# Recognizing an acidic, proline-bearing loop on a ricin B lectin domain

A loop in which prolines sit among acidic residues poses a mixed chemical problem. Proline rings offer small nonpolar surfaces, while the nearby carboxylates and backbone carbonyls are costly to strip of water unless they receive polar partners. The target here, a ricin B lectin domain-containing protein from Chloroflexota, presents such a loop to a 65-residue helical minibinder. Every structure and outcome described is a model's prediction, and none comes from experiment.

Target sequence: MFIQLTDPLDEPQFYCVDVPGAGTAVRLNSPLQAHTCKPLETAEDELFAFDHPGDGQIYMDAYDLCAEATGLTAGFTIVLQPCSDSPNQRFVVEDGAVRLATGGQPELCFAVDPSDGIPTGGPSHLRRDLTLESCKSIGAELSNWTFGIFDY

Starting binder: KTRRERFDEWLGEYRKYRARVEDHERRYGRESTAQYDYDYELMSAYRGALHQIAFLLGIEFDDDQ

Computed backbone of the complex, before any changes:
Amino acid sequence: MFIQLTDPLDEPQFYCVDVPGAGTAVRLNSPLQAHTCKPLETAEDELFAFDHPGDGQIYMDAYDLCAEATGLTAGFTIVLQPCSDSPNQRFVVEDGAVRLATGGQPELCFAVDPSDGIPTGGPSHLRRDLTLESCKSIGAELSNWTFGIFDY
Amino acid sequence: KTRRERFDEWLGEYRKYRARVEDHERRYGRESTAQYDYDYELMSAYRGALHQIAFLLGIEFDDDQ
């Protein structure tokens, strides 16, 4: 399933949660990012499963890894790690938000950087940094996601 | 840029690619060529983005605009 930003911002093909790089150049040790959504047949680094292998985990089948928060305050990143019982791998997907379940106050949500998209190659491909930000203070246009299989 | 400025800019892009797609279809039907497939892809991307921006702005958008 894609994790697509609901507001296209500056990208008519929308932003999707993404692993940096592609194919043999994929960067599994880099933080997840927001990147132009890819066609389904080449989107292996933008497809996730929720509640797998356990409740609240966000699983990337292509690499057999889970999303994990690198910290519990605003500005920390999300990385791929071996799936585990770590509380940093537990998220709640609710009302278009992807919220860290173990967060205190403020609650932390997946959010994109508000700056203009950074070109990644080709005329229509952009990226933005993805971080955990206060769910209450981050603008909805940067932190509201639509989940599904989309035709790009 | 604001959502409204984006909408106005992308409406122009959509019309451009739609016109190319319509001209191809008038001449050749849906015969696949590299140019037709590219124009169709871009038309579809801008159309989808315009529907979403229009929804977020609370305005109407019709594919025939």

The target's loop runs from Thr6 to Phe14. From binder helix 1, Arg3 forms a salt bridge with target Asp7, Arg6 hydrogen-bonds to the loop's backbone, and Trp10 lies across its middle. Binder helix 2 contributes Tyr46, Ala49, Gln52, Ile53 and Leu56. All substitutions are in the binder, and each variant is made from and compared with the parent, the best design up to that point.

## The loop's centre and flanks

The first variant is Arg6Tyr + Ala45Tyr. Binder Arg6 hydrogen-bonds to the backbone of target Leu9 and rests against Asp10, while Ala45 only grazes target Pro12 and Gln13. With this pair, the binder is predicted to bind the target far less avidly. No reliable complex emerges, and the parent stays. Loss of the arginine's hydrogen bond and crowding by either ring are both plausible causes.

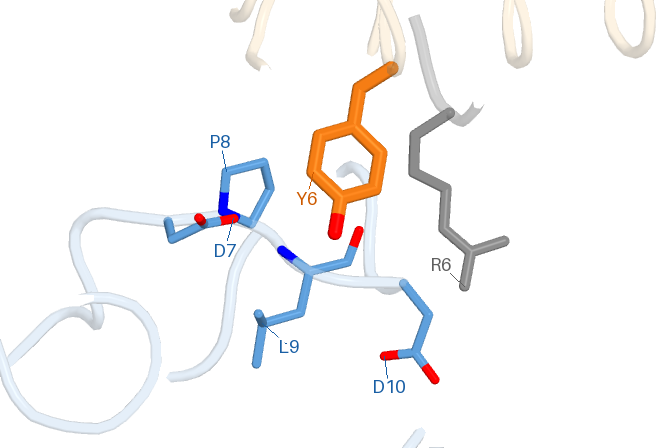
Arg6Tyr beside target Asp7, Pro8, Leu9 and Asp10, with the old side chain gray, the new one orange and the target's residues blue. Throughout, dashed lines are the polar contacts of just the one model drawn; some don't hold up in repeat predictions, and the text doesn't count them.

Glu22Arg + Ala45Ile changes a helix 1 glutamate that has no lasting contact with the target, along with the same alanine near target Pro12 and Gln13. The predicted effect is to strengthen binding, and the variant becomes the parent. Ile45 settles against Pro12 and Gln13, Arg22 makes no lasting contact, and binder Ile53 loses touch with target Pro8. The branched side chain probably fills a gap, although the change of charge at position 22 could also help at a distance against an acidic target.

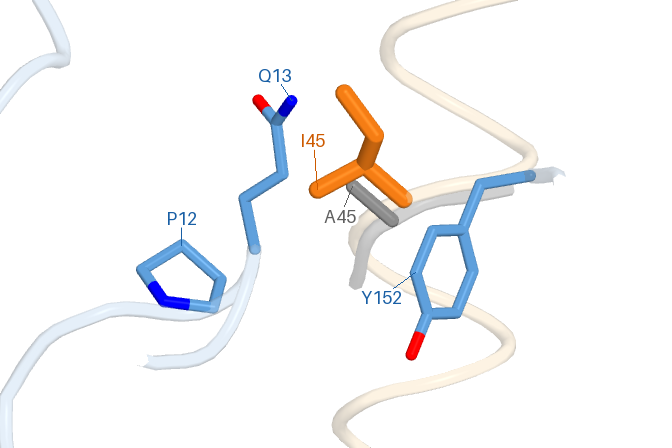
Ala45Ile with target Pro12, Gln13 and Tyr152.

In Tyr46Phe + Leu56Trp, both on helix 2, the original tyrosine lies against target Pro12 and the leucine against target Asp7. Applied to the parent, the pair is expected to yield a much looser binder and is dropped. The variant has no dependable placement, so the missing hydroxyl and the bulky indole cannot be told apart as causes.

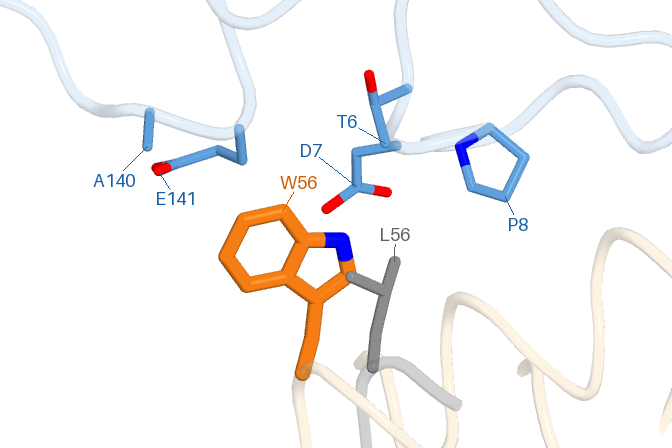
Leu56Trp with target Thr6, Asp7, Pro8, Ala140 and Glu141.

Ile45Ala + Gly48Met trims the side chain covering target Pro12 and Gln13 and replaces a helix 2 glycine that scarcely reaches target Phe14. This variant is computed to be a weaker binder than the parent. Met48 reaches target Tyr152, and binder Ala49 and Ile53 gain contact with target Pro8, but Ala45 only brushes its partners and binder Gln52 loses its hydrogen bond to the backbone of target Thr6. The new contacts apparently fail to repay those losses, and the parent stays.

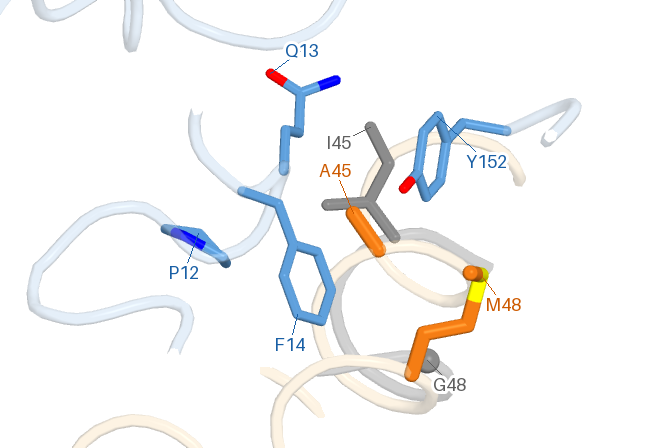
Ile45Ala + Gly48Met with target Pro12, Gln13, Phe14 and Tyr152.

Trp10Leu + Phe55Arg replaces the indole that spans target Pro8, Asp10, Glu11 and Pro12, together with a helix 2 phenylalanine that has no regular partner on the target. With these substitutions, the binder is expected to bind far less avidly, and neither is kept. No convincing complex forms in the model. Leucine may cover the prolines poorly, though Arg55 could share the blame.

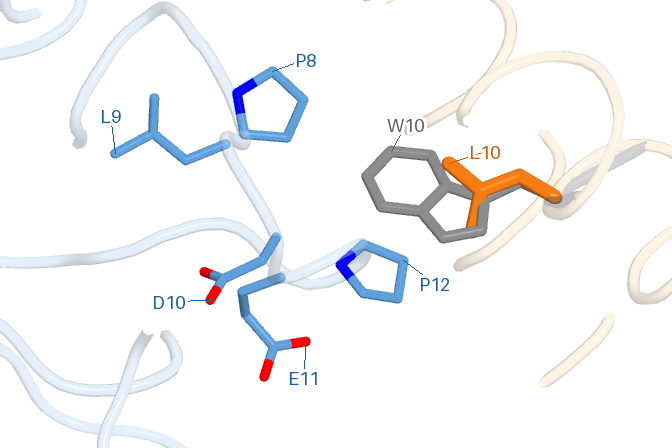
Trp10Leu, superimposed on the parent's pose, with target Pro8 through Pro12.

Arg6Tyr + Ile45Tyr brings the two tyrosines into the present parent, where Arg6 touches target Leu9 and bonds to its backbone, and Ile45 covers target Pro12 and Gln13. The computed effect is to weaken binding greatly, so the parent stands. The binding mode is again unresolved. This variant differs from the first only by Arg22, which evidently does not rescue the pair.

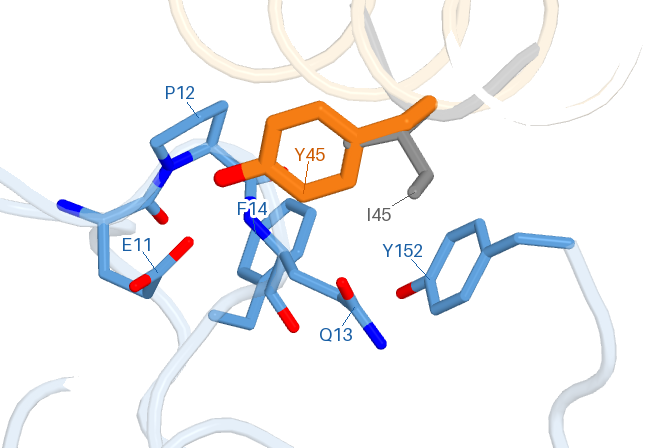
Ile45Tyr, superimposed on the parent's pose, with target Glu11 through Phe14 and Tyr152.

Leu56Tyr alters only the leucine resting against target Asp7. Applied to the parent, it yields a far looser binder in the prediction and is discarded. No trustworthy geometry is available to explain the loss, but a long, rigid phenol may not fit where leucine does. Trp56 could likewise have been enough to harm the earlier variant that carried it.

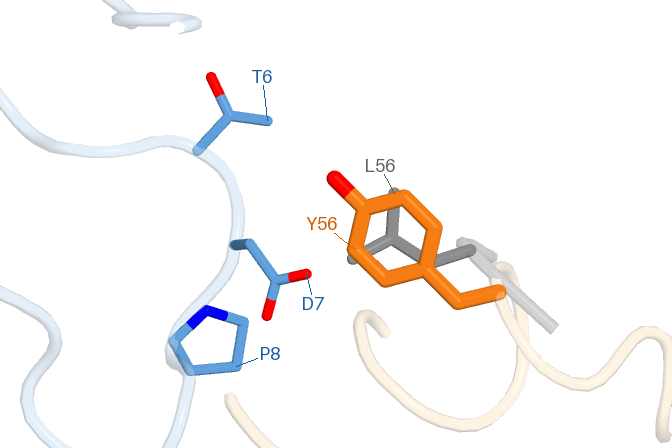
Leu56Tyr with target Thr6, Asp7 and Pro8.

## The surface over the prolines

Trp10Leu now comes alone, removing the indole from target Pro8, Asp10, Glu11 and Pro12. This variant is predicted to be a much weaker binder than the parent and is not kept. It cannot be placed with confidence, so the earlier loss did not require Arg55. Aromatic faces associate favorably with the C–H groups of proline rings, an interaction that leucine presumably cannot replace.

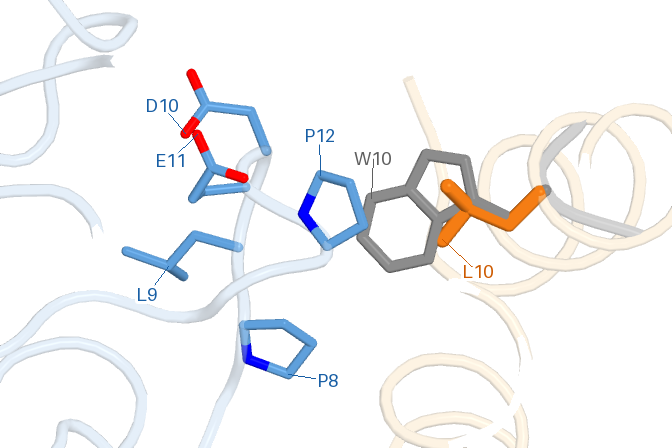
Trp10Leu alone, overlaid on the parent's pose, with target Pro8 through Pro12.

Trp10Phe + Gln52Arg changes the same tryptophan and a helix 2 glutamine that touches target Thr6 and Phe14 while hydrogen-bonding to the Thr6 backbone. With this pair, the binder is predicted to bind far more avidly, and it becomes the parent.

Phe10 retains target Pro8, Asp10 and Pro12 but releases Glu11. Arg52 preserves the glutamine's contacts and adds a hydrogen bond to target Gln4, on the strand leading into the loop. Binder Ile53 also regains target Pro8, and binder Leu56 reaches target Thr6. The smaller ring may keep the aromatic contact with the prolines while letting helix 2 seat better, but this variant does not separate the two substitutions.

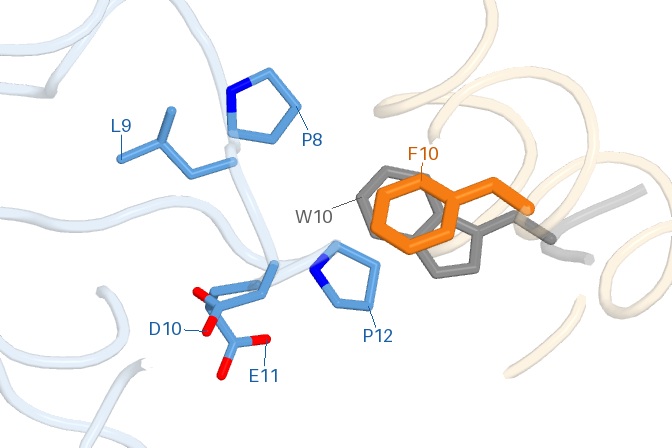
Trp10Phe with target Pro8, Leu9, Asp10, Glu11 and Pro12.

Ile53Leu moves a methyl branch in the helix 2 side chain that meets target Pro8. Its modelled effect is to strengthen binding, and it is carried forward. Leu53 still meets Pro8, and binder Ala49 now does too. Since the isomers are the same size, the gain probably reflects a better match of shape, perhaps aided by leucine's greater preference for helices.

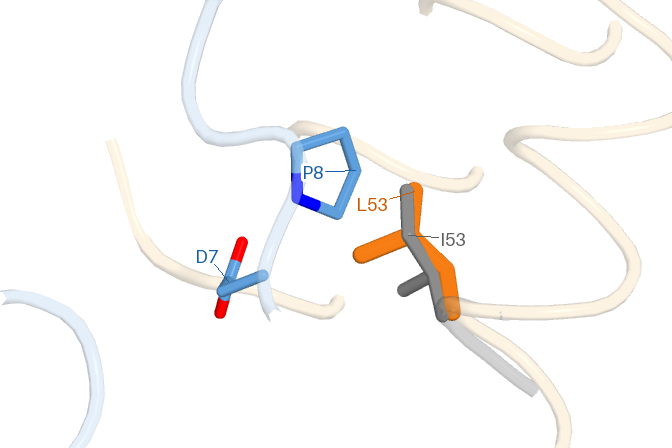
Ile53Leu with target Asp7 and Pro8.

## Polar contacts and the adjoining strand

Arg6Gln shortens and neutralizes the side chain that lies along target Leu9 and Asp10 and bonds to the Leu9 backbone. Applied to the parent, it is computed to yield a much looser binder, so arginine stays. Gln6 still touches both residues but lacks the backbone bond, and binder Arg52 loses its bond to target Gln4. Arginine's reach, and perhaps its positive charge beside an acidic loop, seem to matter more than contact alone. This also fits the losses in both Tyr6 variants.

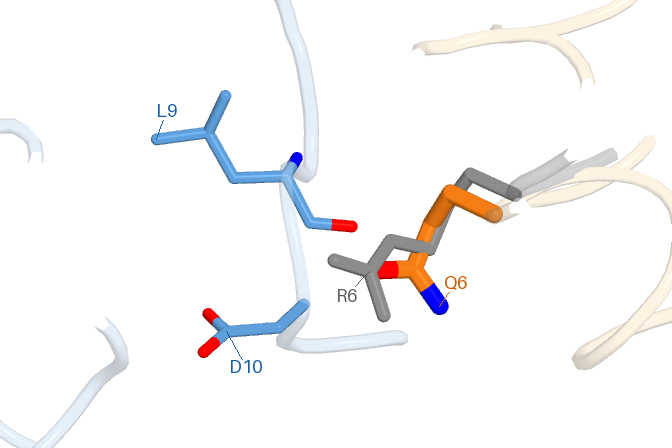
Arg6Gln with target Leu9 and Asp10.

Ile45Ala + Arg52Gln restores two starting residues. In the parent, Ile45 covers target Pro12 and Gln13, and Arg52 engages target Gln4, Thr6 and Phe14. The variant is predicted to be about as effective a binder as the parent, which is retained. Ala45 now maintains contact with Pro12 and Gln13, Gln52 keeps everything except the Gln4 bond, and binder Phe10 gains target Glu11. The Gln4 bond thus appears dispensable, which points indirectly to Phe10 as the main source of the earlier large gain.

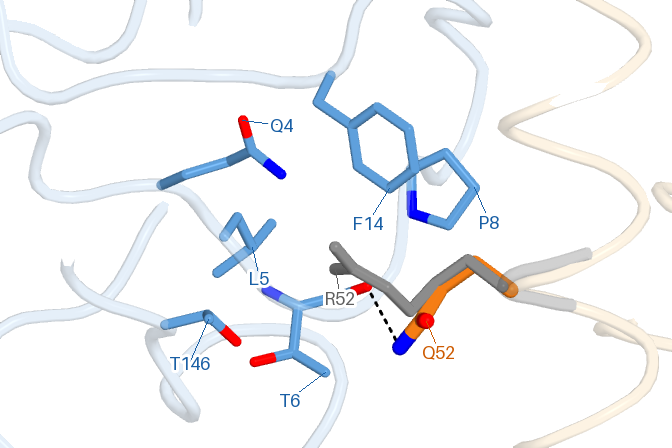
Arg52Gln with target Gln4, Leu5, Thr6, Pro8, Phe14 and Thr146.

Gly48Arg + Leu56Phe enlarges the glycine that skims target Phe14 and the leucine that lies against target Thr6 and Asp7. The expected effect is to weaken binding, and the pair is set aside. Arg48 hydrogen-bonds to target Gln4 and touches Phe14 and Tyr152, Phe56 keeps the leucine's partners, and binder Arg52 trades its Gln4 bond for contact with target Pro8. On helix 1, however, Arg6 loses its bond to target Leu9 and Phe10 leaves Pro8. Added bulk on helix 2 may shift the binder enough to disturb these central contacts.

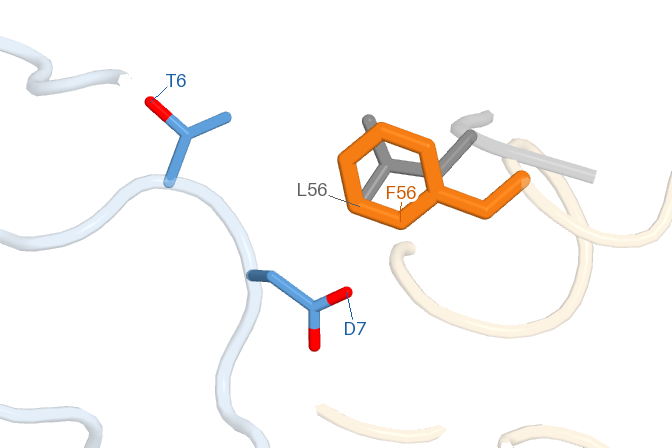
Leu56Phe with target Thr6 and Asp7.

## Around the target's Pro12 and Gln13

Phe10Leu + Tyr46Phe alters two rings that meet target Pro12, the first of which also covers Pro8 and Asp10. With both substitutions, the binder is modelled as binding far less avidly, and the parent stays. No credible docking results. The loss agrees with every other Leu10 variant, so it leaves the value of the Tyr46 hydroxyl unsettled.

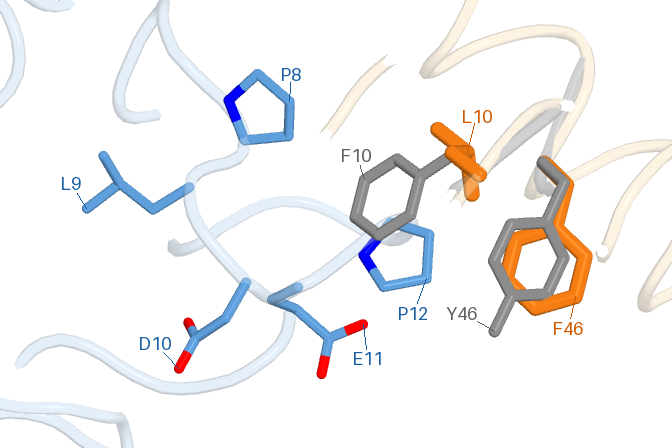
Phe10Leu + Tyr46Phe, overlaid on the parent's pose, with target Pro8 through Pro12.

Phe10Trp + Ile45Tyr enlarges both the ring over the target's prolines and the side chain on target Pro12 and Gln13. Applied to the parent, the pair is predicted to yield a looser binder and is not adopted. Trp10 recovers target Glu11, while Tyr45 hydrogen-bonds to target Gln13 and reaches Tyr152 but leaves Pro12. Binder Ala49 and Leu56 lose target Pro8 and Thr6, respectively, suggesting that the larger rings hold helix 2 off the loop.

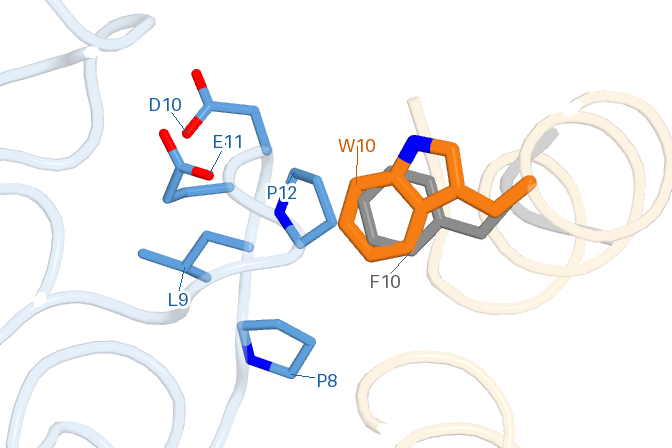
Phe10Trp with target Pro8 through Pro12.

Ile45Ala + Ala49Ser shrinks the residue on target Pro12 and Gln13 and adds a hydroxyl to the alanine touching target Pro8 and Pro12. This variant is expected to bind about as well as the parent and does not replace it. Both positions keep their partners, and Ser49 adds a hydrogen bond to the Pro12 backbone. That bond may merely repay the cost of desolvating the hydroxyl, or it may offset a small loss at position 45.

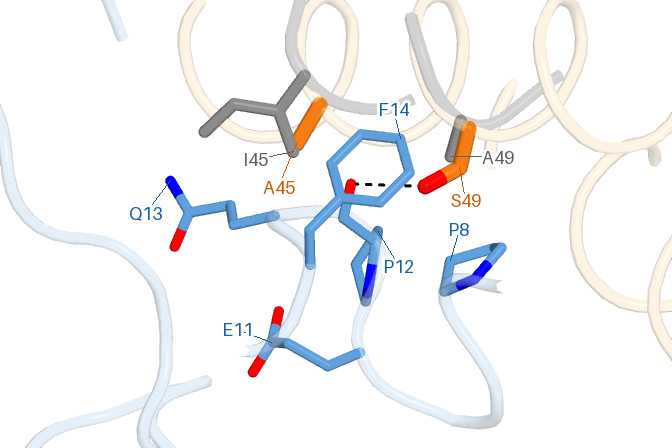
Ile45Ala + Ala49Ser with target Pro8 and Glu11 through Phe14.

## What the site asks of a binder

The best design overall carries Trp10Phe + Glu22Arg + Ala45Ile + Gln52Arg + Ile53Leu. It is predicted to bind far better than the starting binder, through a confidently modelled interface.

Final binder: KTRRERFDEFLGEYRKYRARVRDHERRYGRESTAQYDYDYELMSIYRGALHRLAFLLGIEFDDDQ

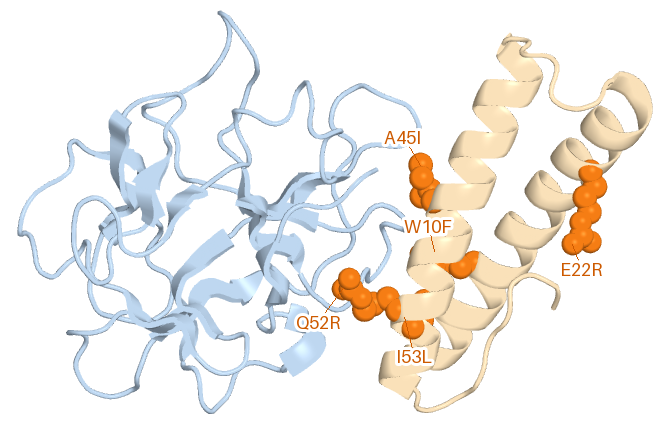
The whole final complex, with the target pale blue, the binder pale orange and the side chains that differ from the start as orange spheres.

The predictions favor a binder that covers the target's Pro8 and Pro12 closely and supplies hydrogen bonds to the loop's backbone. On helix 1, this means an aromatic ring at position 10, with phenylalanine in the best designs, and arginine at position 6 to reach the backbone of target Leu9. Binder Arg3 retains its salt bridge with target Asp7, though no variant tests it.

On helix 2, the predictions favor leucine over isoleucine at position 53, against target Pro8, and leucine at 56, beside target Thr6 and Asp7. Position 52 appears to accept arginine or glutamine, both of which bond to the Thr6 backbone. In the final design's setting, isoleucine or alanine can serve at 45, and alanine or serine at 49, though these alternatives are tested only in pairs. Binder Tyr46 is best left against target Pro12, since its replacement is never examined alone.

The predictions disfavor leucine at position 10, loss of Arg6 and aromatic residues at 56. Variants with tyrosine at 45 or long side chains at 48 also fare worse, always alongside another substitution. Where they gain contact with target Tyr152, they give up part of their hold on the loop, and the modelled balance favors keeping the loop.